# Designing a minibinder against flavodoxin WrbA

The target is the multimeric flavodoxin WrbA from Synergistales.

Target sequence: MKILCISGSPRGKQSNTFKLTEEALIEIKSQYAGAAIECVHLSDKDVKYCIGCGLCHKDLLKCPLRDDVRDILQKMLEADVIMFASPVYINHISAQLKALLDRSSPFIHCQMLLGKYGAAFATSGGGPHVMVLDYLEDYMISCGIQYVGGVSGPMSEFDVLKERARSLGTQIVEAVREGKKFPDQLAIMKVRRRFFKDAISSRKEQWAGEYKYWKDKGWL

Starting binder sequence: MSPEEEKLVAIEEALELARQMFRILLAMLRAGSGGVSQEELEQQARRYKRLSRFFTGLVEKYVLGQ

Co-folded model of the target and the binder:
């Protein structure tokens, strides 16, 4: 089992959200000793803003920007479990995490992460936090990832959040071992493909790489 | 695939979304009697809303012709 944790905190390893995520990772490792865990801290990476050129749709996942994003996206393709950690900044995910996600639109267009599981973690100083989990859940389902769950809350409740993170770690191990299906999410993924089919079909040349991906999957 | 066949497949997908929405409603009703936290209830309500959005989209496109 390969686990990729992506932390969007500018604070790196000092991030409280990452410390919360580590509780889940520790629990996973205790129940599945063969788990290979890799943590990516975006604060240590060169992640440029998307320039809107569209080349990644035409030549699948190819981007002219020379930075760390291509390697990170490749790690996402190779992982069995993807975990996102973000502090709540201005009622949303961090700008650092959003910059990476903006560079991943082929994952959404082509549901390239089908068969994987995901989880999300967020901490706030005291304001609302649930919208961050909702956003990350929607992003993951859009990519074909089955969302196992998330943990979010204010730092004043950190001990309770740690217990919930450990429980989520158990749920992740169970989901992977059992090949768990989440029928509501799978139904949404089918409907998303139905709605997006016209967009892909009408852009054979502009999105040639994605069109070929859909054709190879038998979705056209 | 004929337009009629595409519509039938879309209706089958809408029925599956409705089935999942029903399962969530039953879970929320049972949880109200069984001590499930308000946070868990609100989480299920958000999942219901997500399914409902896609259900409505299918009806608008394939039943109403929008």
């Amino acid at each position: 089992m390969k686990i990729l944790c992506i932390s969007g905190s500018p604070r790196g390893k000092q991030s409280n959200t990452f410390k919360l995520t580590e509780e889940a990772l520790i629990e996973i490792k205790s129940q599945y000793a063969g788990a290979a865990i890799e943590c990516v801290h975006l604060s240590d990476k060169d992640v440029k803003y998307c320039i809107g050129c569209g080349l990644c749709h035409k030549d699948l996942l190819k981007c002219p920007l020379r930075d760390d994003v291509r390697d990170i996206l490749q790690k996402m393709l190779e992982a069995d479990v993807i975990m996102f950690a973000s502090p709540v900044y201005i009622n949303h995910i961090s700008a650092q995490l959003k910059a990476l996600l903006d560079r991943s639109s082929p994952f959404i267009h082509c549901q390239m992460l089908l068969g994987k599981y995901g989880a999300a973690f967020a901490t706030s100083g005291g304001g609302p936090h649930v919208m961050v989990l909702d956003y990350l859940e929607d992003y993951m389902i859009s990519c074909g990832i089955q969302y196992v769950g998330g943990v979010s809350g204010p730092m004043s409740e950190f001990d309770v959040l740690k217990e919930r993170a450990r429980s989520l770690g158990t749920q992740i191990v169970e989901a992977v071992r059992e090949g768990k299906k989440f029928p509501d999410q799978l139904a949404i993924m089918k409907v998303r493909r139905r709605f997006f089919k016209d967009a892909i079909s009408s852009r054979k040349e502009q999105w040639a790489g994605e069109y070929k991906y859909w054709k190879d999957k038998g979705w056209l | 695939m004929s337009p009629e066949e595409e519509k039938l497949v879309a209706i089958e997908e809408a029925l599956e979304l409705a089935r999942q929405m029903f399962r969530i409603l039953l879970a929320m009703l049972r949880a109200g009697s069984g001590g499930v936290s308000q946070e868990e209830l609100e989480q299920q309500a958000r999942r219901y809303k997500r399914l409902s959005r896609f259900f409505t989209g299918l009806v608008e496109k394939y039943v109403l012709g929008q």

All structures here are computed, so every effect on binding is a prediction rather than a measurement.

## Helix 2 and positions outside the interface

The first candidate makes two replacements in binder helix 2, R46I and R47H. R46 rests against target V130 and forms a salt bridge with target D134, while R47 only grazes target D184. With this pair, the binder's predicted hold on the target loosens sharply. The binder can no longer be placed reliably, so its new contacts are unknown. Removing positive charge near acidic residues is a plausible cause, but neither replacement can be singled out. The starting design remains the current lead.

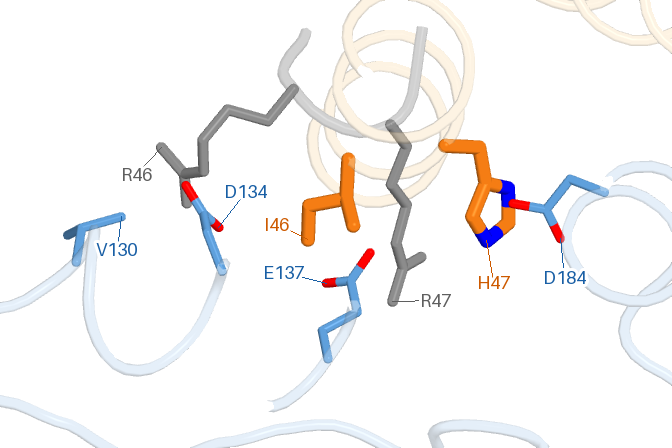
R46I and R47H near target V130, D134, E137 and D184, with old side chains in gray, new ones in orange and target residues in blue. Each close-up shows one of several predicted models, with close polar atoms joined by dashes; the description keeps to bonds found in a majority of the models.

L41R replaces a helix 2 leucine that has no lasting contact with the target. Here the replacement raises predicted binding, and this candidate becomes the current lead. The arginine makes no lasting contact either, so the contacts do not explain the gain.

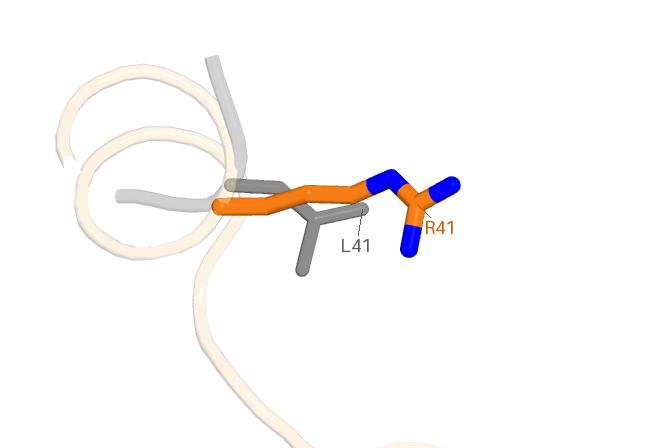
L41R, with no target residue near enough to show.

M21Q in helix 1 and L64F in helix 2 change two more residues that do not engage the target consistently. This variant is predicted to bind more avidly than the current lead, and both replacements are kept. Neither new side chain settles against the target, but the binder shifts. Its P3 now meets target D198, and its K7 lies against target F195 and pairs with D198. Binder E13 leaves target K190, and binder L17 leaves target I188 and V191. The new anchoring at the start of helix 1 may account for the gain, though which replacement causes it is unclear.

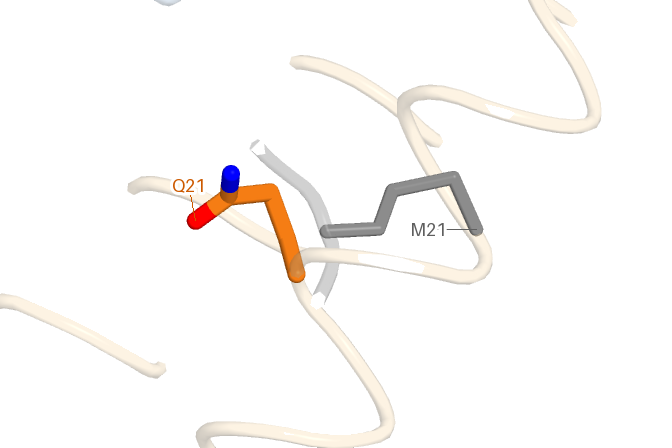
M21Q, with no target residue within drawing distance.

## The patch around target I188 and V191

L51A shortens a helix 2 side chain that sits against target D184 and I188. L51A is a predicted gain for binding and joins the current lead. The alanine only brushes I188, while binder L17 regains its contact with that residue. Binder K61 moves away from the like charge of target R192, although binder E4 approaches that of target D198. A smaller residue may let the helices seat more comfortably.

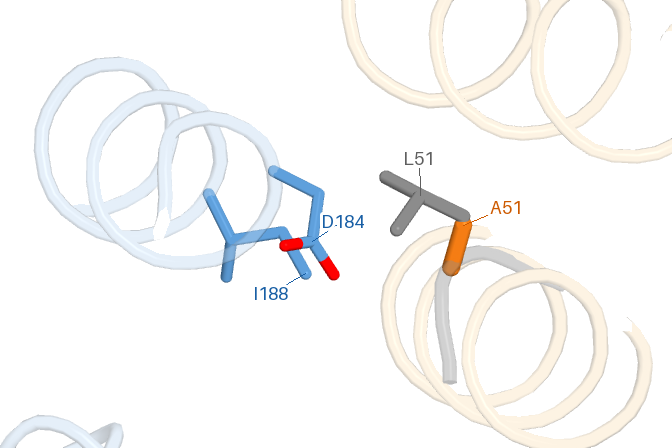
L51A beside target D184 and I188.

The next candidate combines E6W and F54I. In helix 1, E6 forms a salt bridge with target R194; in helix 2, F54 lies across target I188, V191 and R192. For the binder carrying both, modelled association is strongly disfavored relative to the current lead. W6 hardly reaches R194, I54 keeps only I188, and binder R53 loses its salt bridge to target D138. Lost charge pairing and reduced hydrophobic coverage could both contribute.

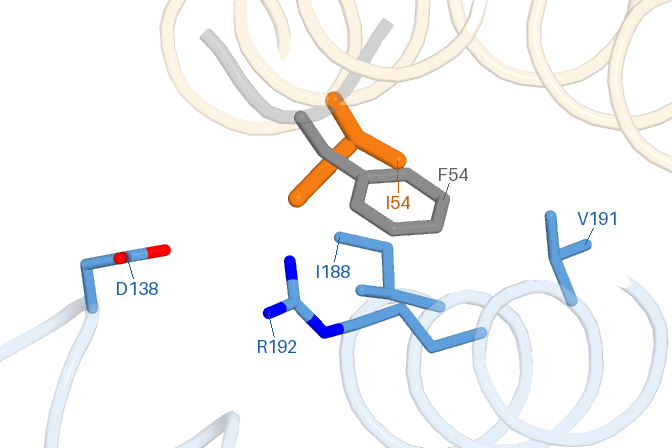
F54I among target D138, I188, V191 and R192.

L17I alters the branching of a helix 1 side chain that touches target A187 and I188. In the prediction, L17I seems binding-neutral, and it is not kept. Isoleucine touches the same residues, suggesting that either hydrophobic shape fits here.

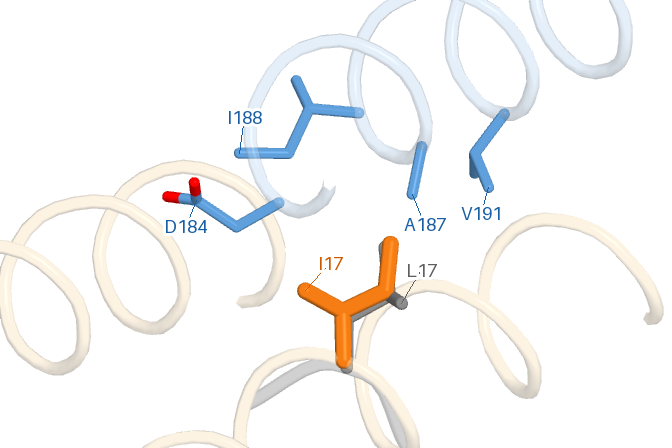
L17I with target D184, A187, I188 and V191.

A51M enlarges the binder alanine that skims target I188, while F54T removes the ring covering target I188, V191 and R192. With these replacements, the computed hold on the target becomes much looser. M51 reaches target D184, T54 retains only I188, and binder L17 loses I188. The bridge from binder R53 to target D138 breaks again. Both candidates lacking F54 fare badly, which suggests that its broad ring matters, though M51 may share the blame here.

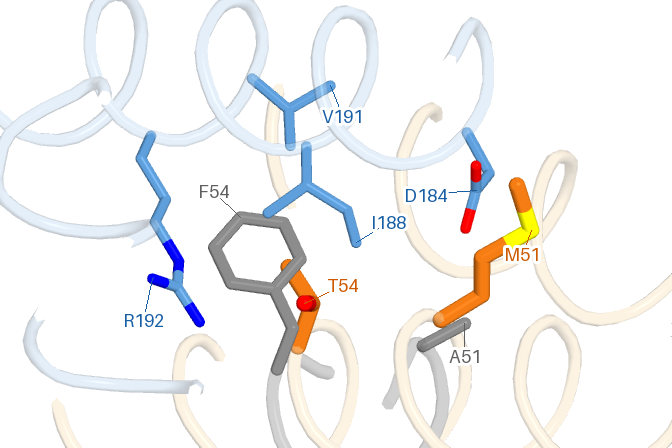
A51M and F54T facing target D184, I188, V191 and R192.

## The charged flanks of the interface

E6W now appears alone, replacing the binder glutamate paired with target R194. Here E6W lowers predicted binding. Tryptophan makes only glancing contact with R194, and its bulk apparently cannot substitute for the salt bridge. The loss is smaller than with E6W and F54I together, implying that F54I does harm of its own.

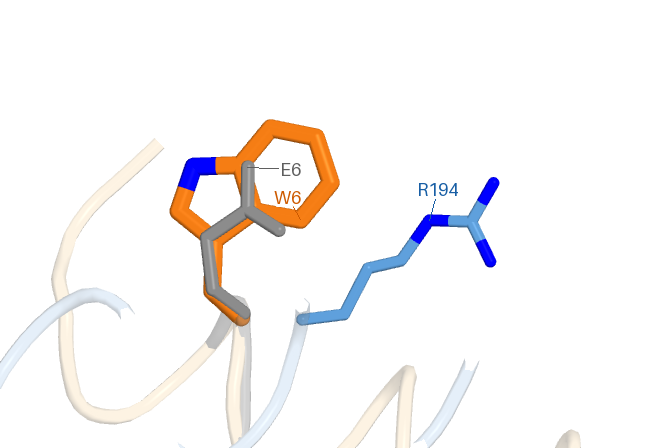
E6W next to target R194.

R50Y replaces a helix 2 arginine that contacts target E137, I141, Q185 and I188 and forms salt bridges with target E137 and D184. The variant is expected to bind about as well as the current lead, so R50 stays. Tyrosine lies against target E137, D138, I141 and I188 and hydrogen-bonds to D138 and R192. These interactions probably offset the lost salt bridges.

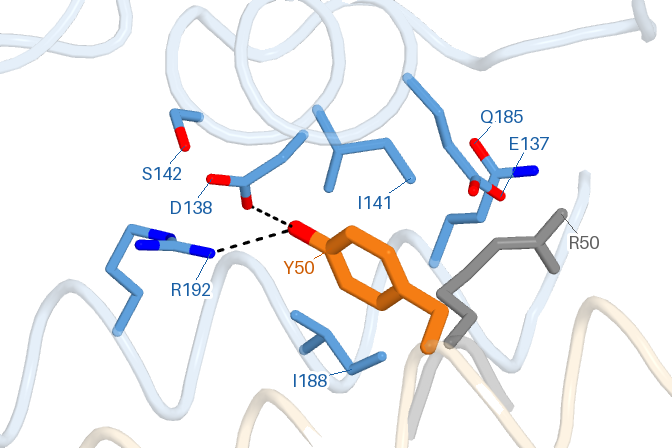
R50Y surrounded by target E137, D138, I141, S142, Q185, I188 and R192.

E6H and K61L replace the binder glutamate bridging to target R194 and a helix 2 lysine resting on target F195. The pair is a predicted loss for binding. H6 hydrogen-bonds to target D198 in place of the R194 bridge, and binder K7 loses its own bridge to D198. L61 touches target F195 and F196. The missing charge pairs may outweigh the added hydrophobic contact, consistent with E6W, but the two replacements are not tested separately.

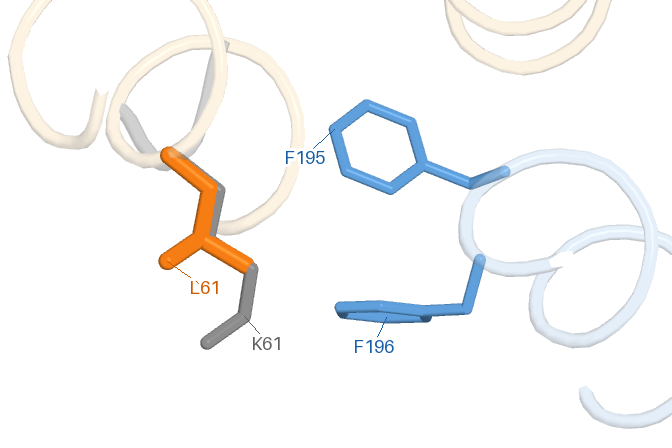
K61L against target F195 and F196.

R53K changes a helix 2 arginine that forms salt bridges with target D134, E137 and D138. For the binder carrying R53K, predicted association is on par with the current lead, which keeps its arginine. Lysine merely grazes D134, and binder R50 no longer rests against E137. The contacts do not explain why losing these bridges costs so little; perhaps a nearby positive charge suffices.

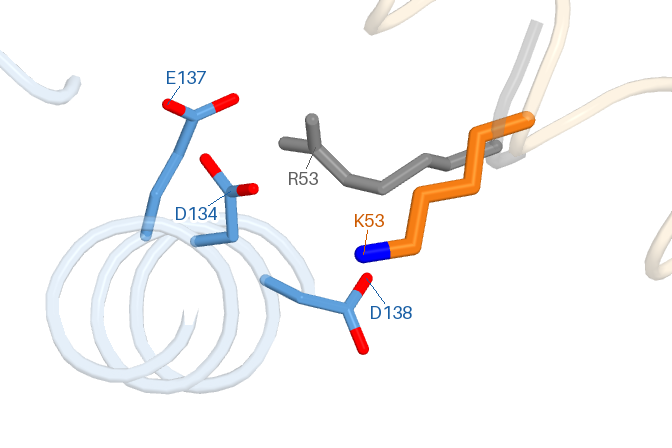
R53K opposite target D134, E137 and D138.

## Helix 1 along target V191, R194 and F195

E13Q is paired with L17I. Binder E13 touches target V191 and R194, forming a salt bridge with the latter, while L17 meets target A187 and I188. The combination seems neutral for modelled binding and is not adopted. Q13 keeps only V191, and I17 preserves the leucine's contacts. This bridge appears dispensable, possibly because binder E6 still pairs with R194.

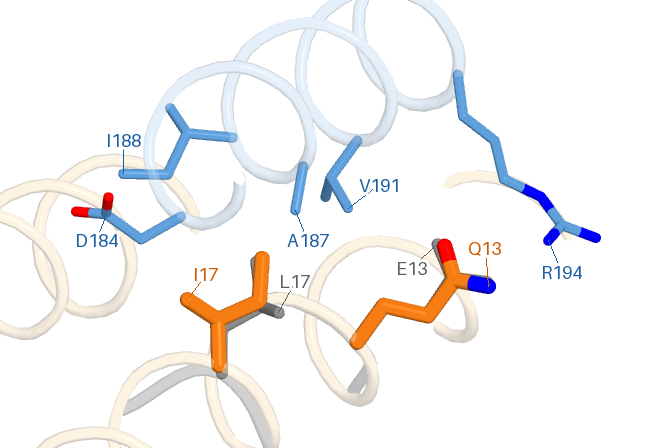
E13Q and L17I alongside target D184, A187, I188, V191 and R194.

A10V enlarges a binder alanine that nestles against target R194 and F195. With A10V, the predicted hold on the target loosens. Valine adds contact with target V191, but binder V9 and E13 stop resting against R194, and binder Y62 loses F195. The branched side chain probably wedges its neighbors away from the target.

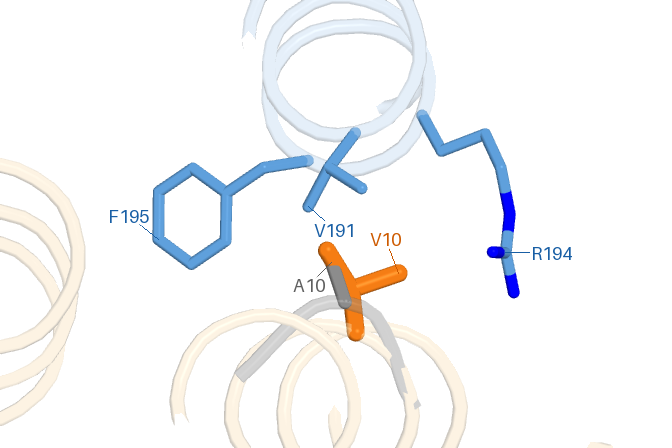
A10V near target V191, R194 and F195.

V9W comes together with R50Y. Binder V9 leans on target R194, while R50 bridges to target E137 and D184 and touches the surface around I141 and I188. Here the pair lowers computed binding. W9 still contacts R194, and Y50 makes the same contacts as it does alone, but binder E13 no longer lies against R194. Since R50Y alone is about neutral, V9W is the likelier cause, perhaps through crowding.

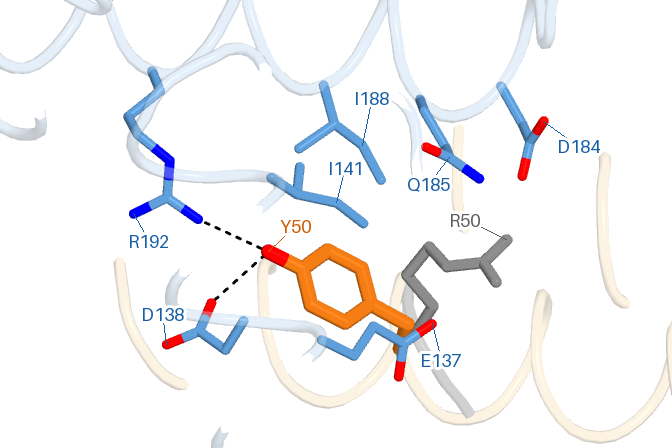
R50Y with target E137, D138, I141, D184, Q185, I188 and R192.

E13Q alone removes the charge from the binder residue that touches target V191 and pairs with target R194. This variant is expected to bind about as well as the current lead, which is unchanged. Glutamine again keeps only V191, supporting the inference that the charge at position 13 adds little.

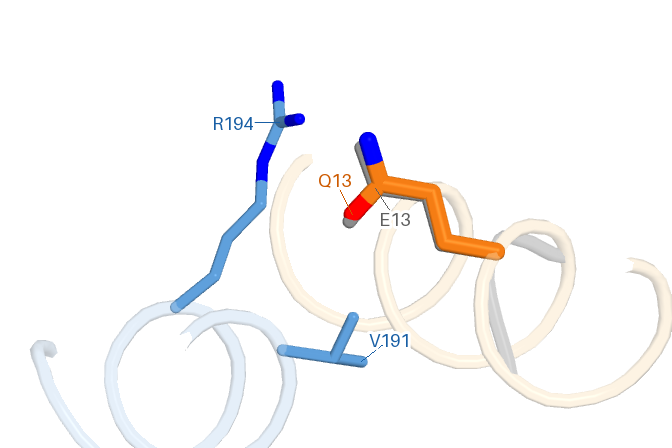
E13Q beside target V191 and R194.

## The interface as a whole

The best design carries M21Q, L41R, L51A and L64F, and is predicted to bind far better than the starting binder.

Final binder sequence: MSPEEEKLVAIEEALELARQQFRILLAMLRAGSGGVSQEEREQQARRYKRASRFFTGLVEKYVFGQ

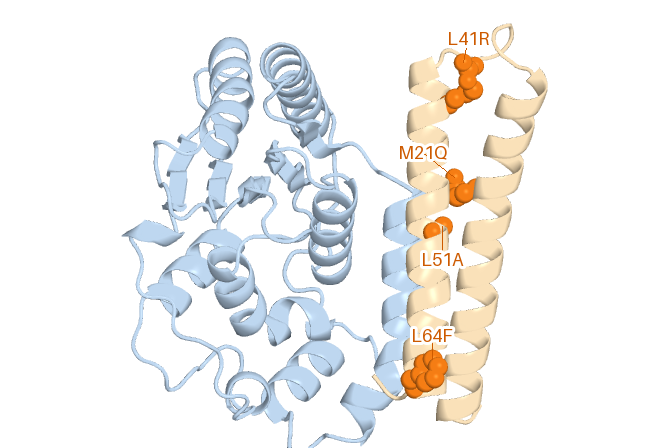
The final complex, with the target in pale blue, the binder in pale orange and side chains that differ from the start as orange spheres.

The predictions favor a binder that covers target I188, V191 and F195 with closely fitting nonpolar groups. On the binder, that means a broad ring such as phenylalanine at 54, leucine or isoleucine at 17, and small alanines at 10 and 51. Binder I11, L58 and Y62 also cover F195, though their roles are untested.

Around this patch, the predictions favor complementary charge: binder E6 for target R194, probably binder K7 for target D198, and a basic helix 2 face toward target D134, E137 and D138. Individual salt bridges differ in value, since the binder tolerates glutamine at 13, tyrosine at 50 or lysine at 53. The changes to avoid, by these predictions, are adding bulk at binder position 10 and probably 9, removing the acid at 6, shrinking F54, and giving up R46 and R47 together.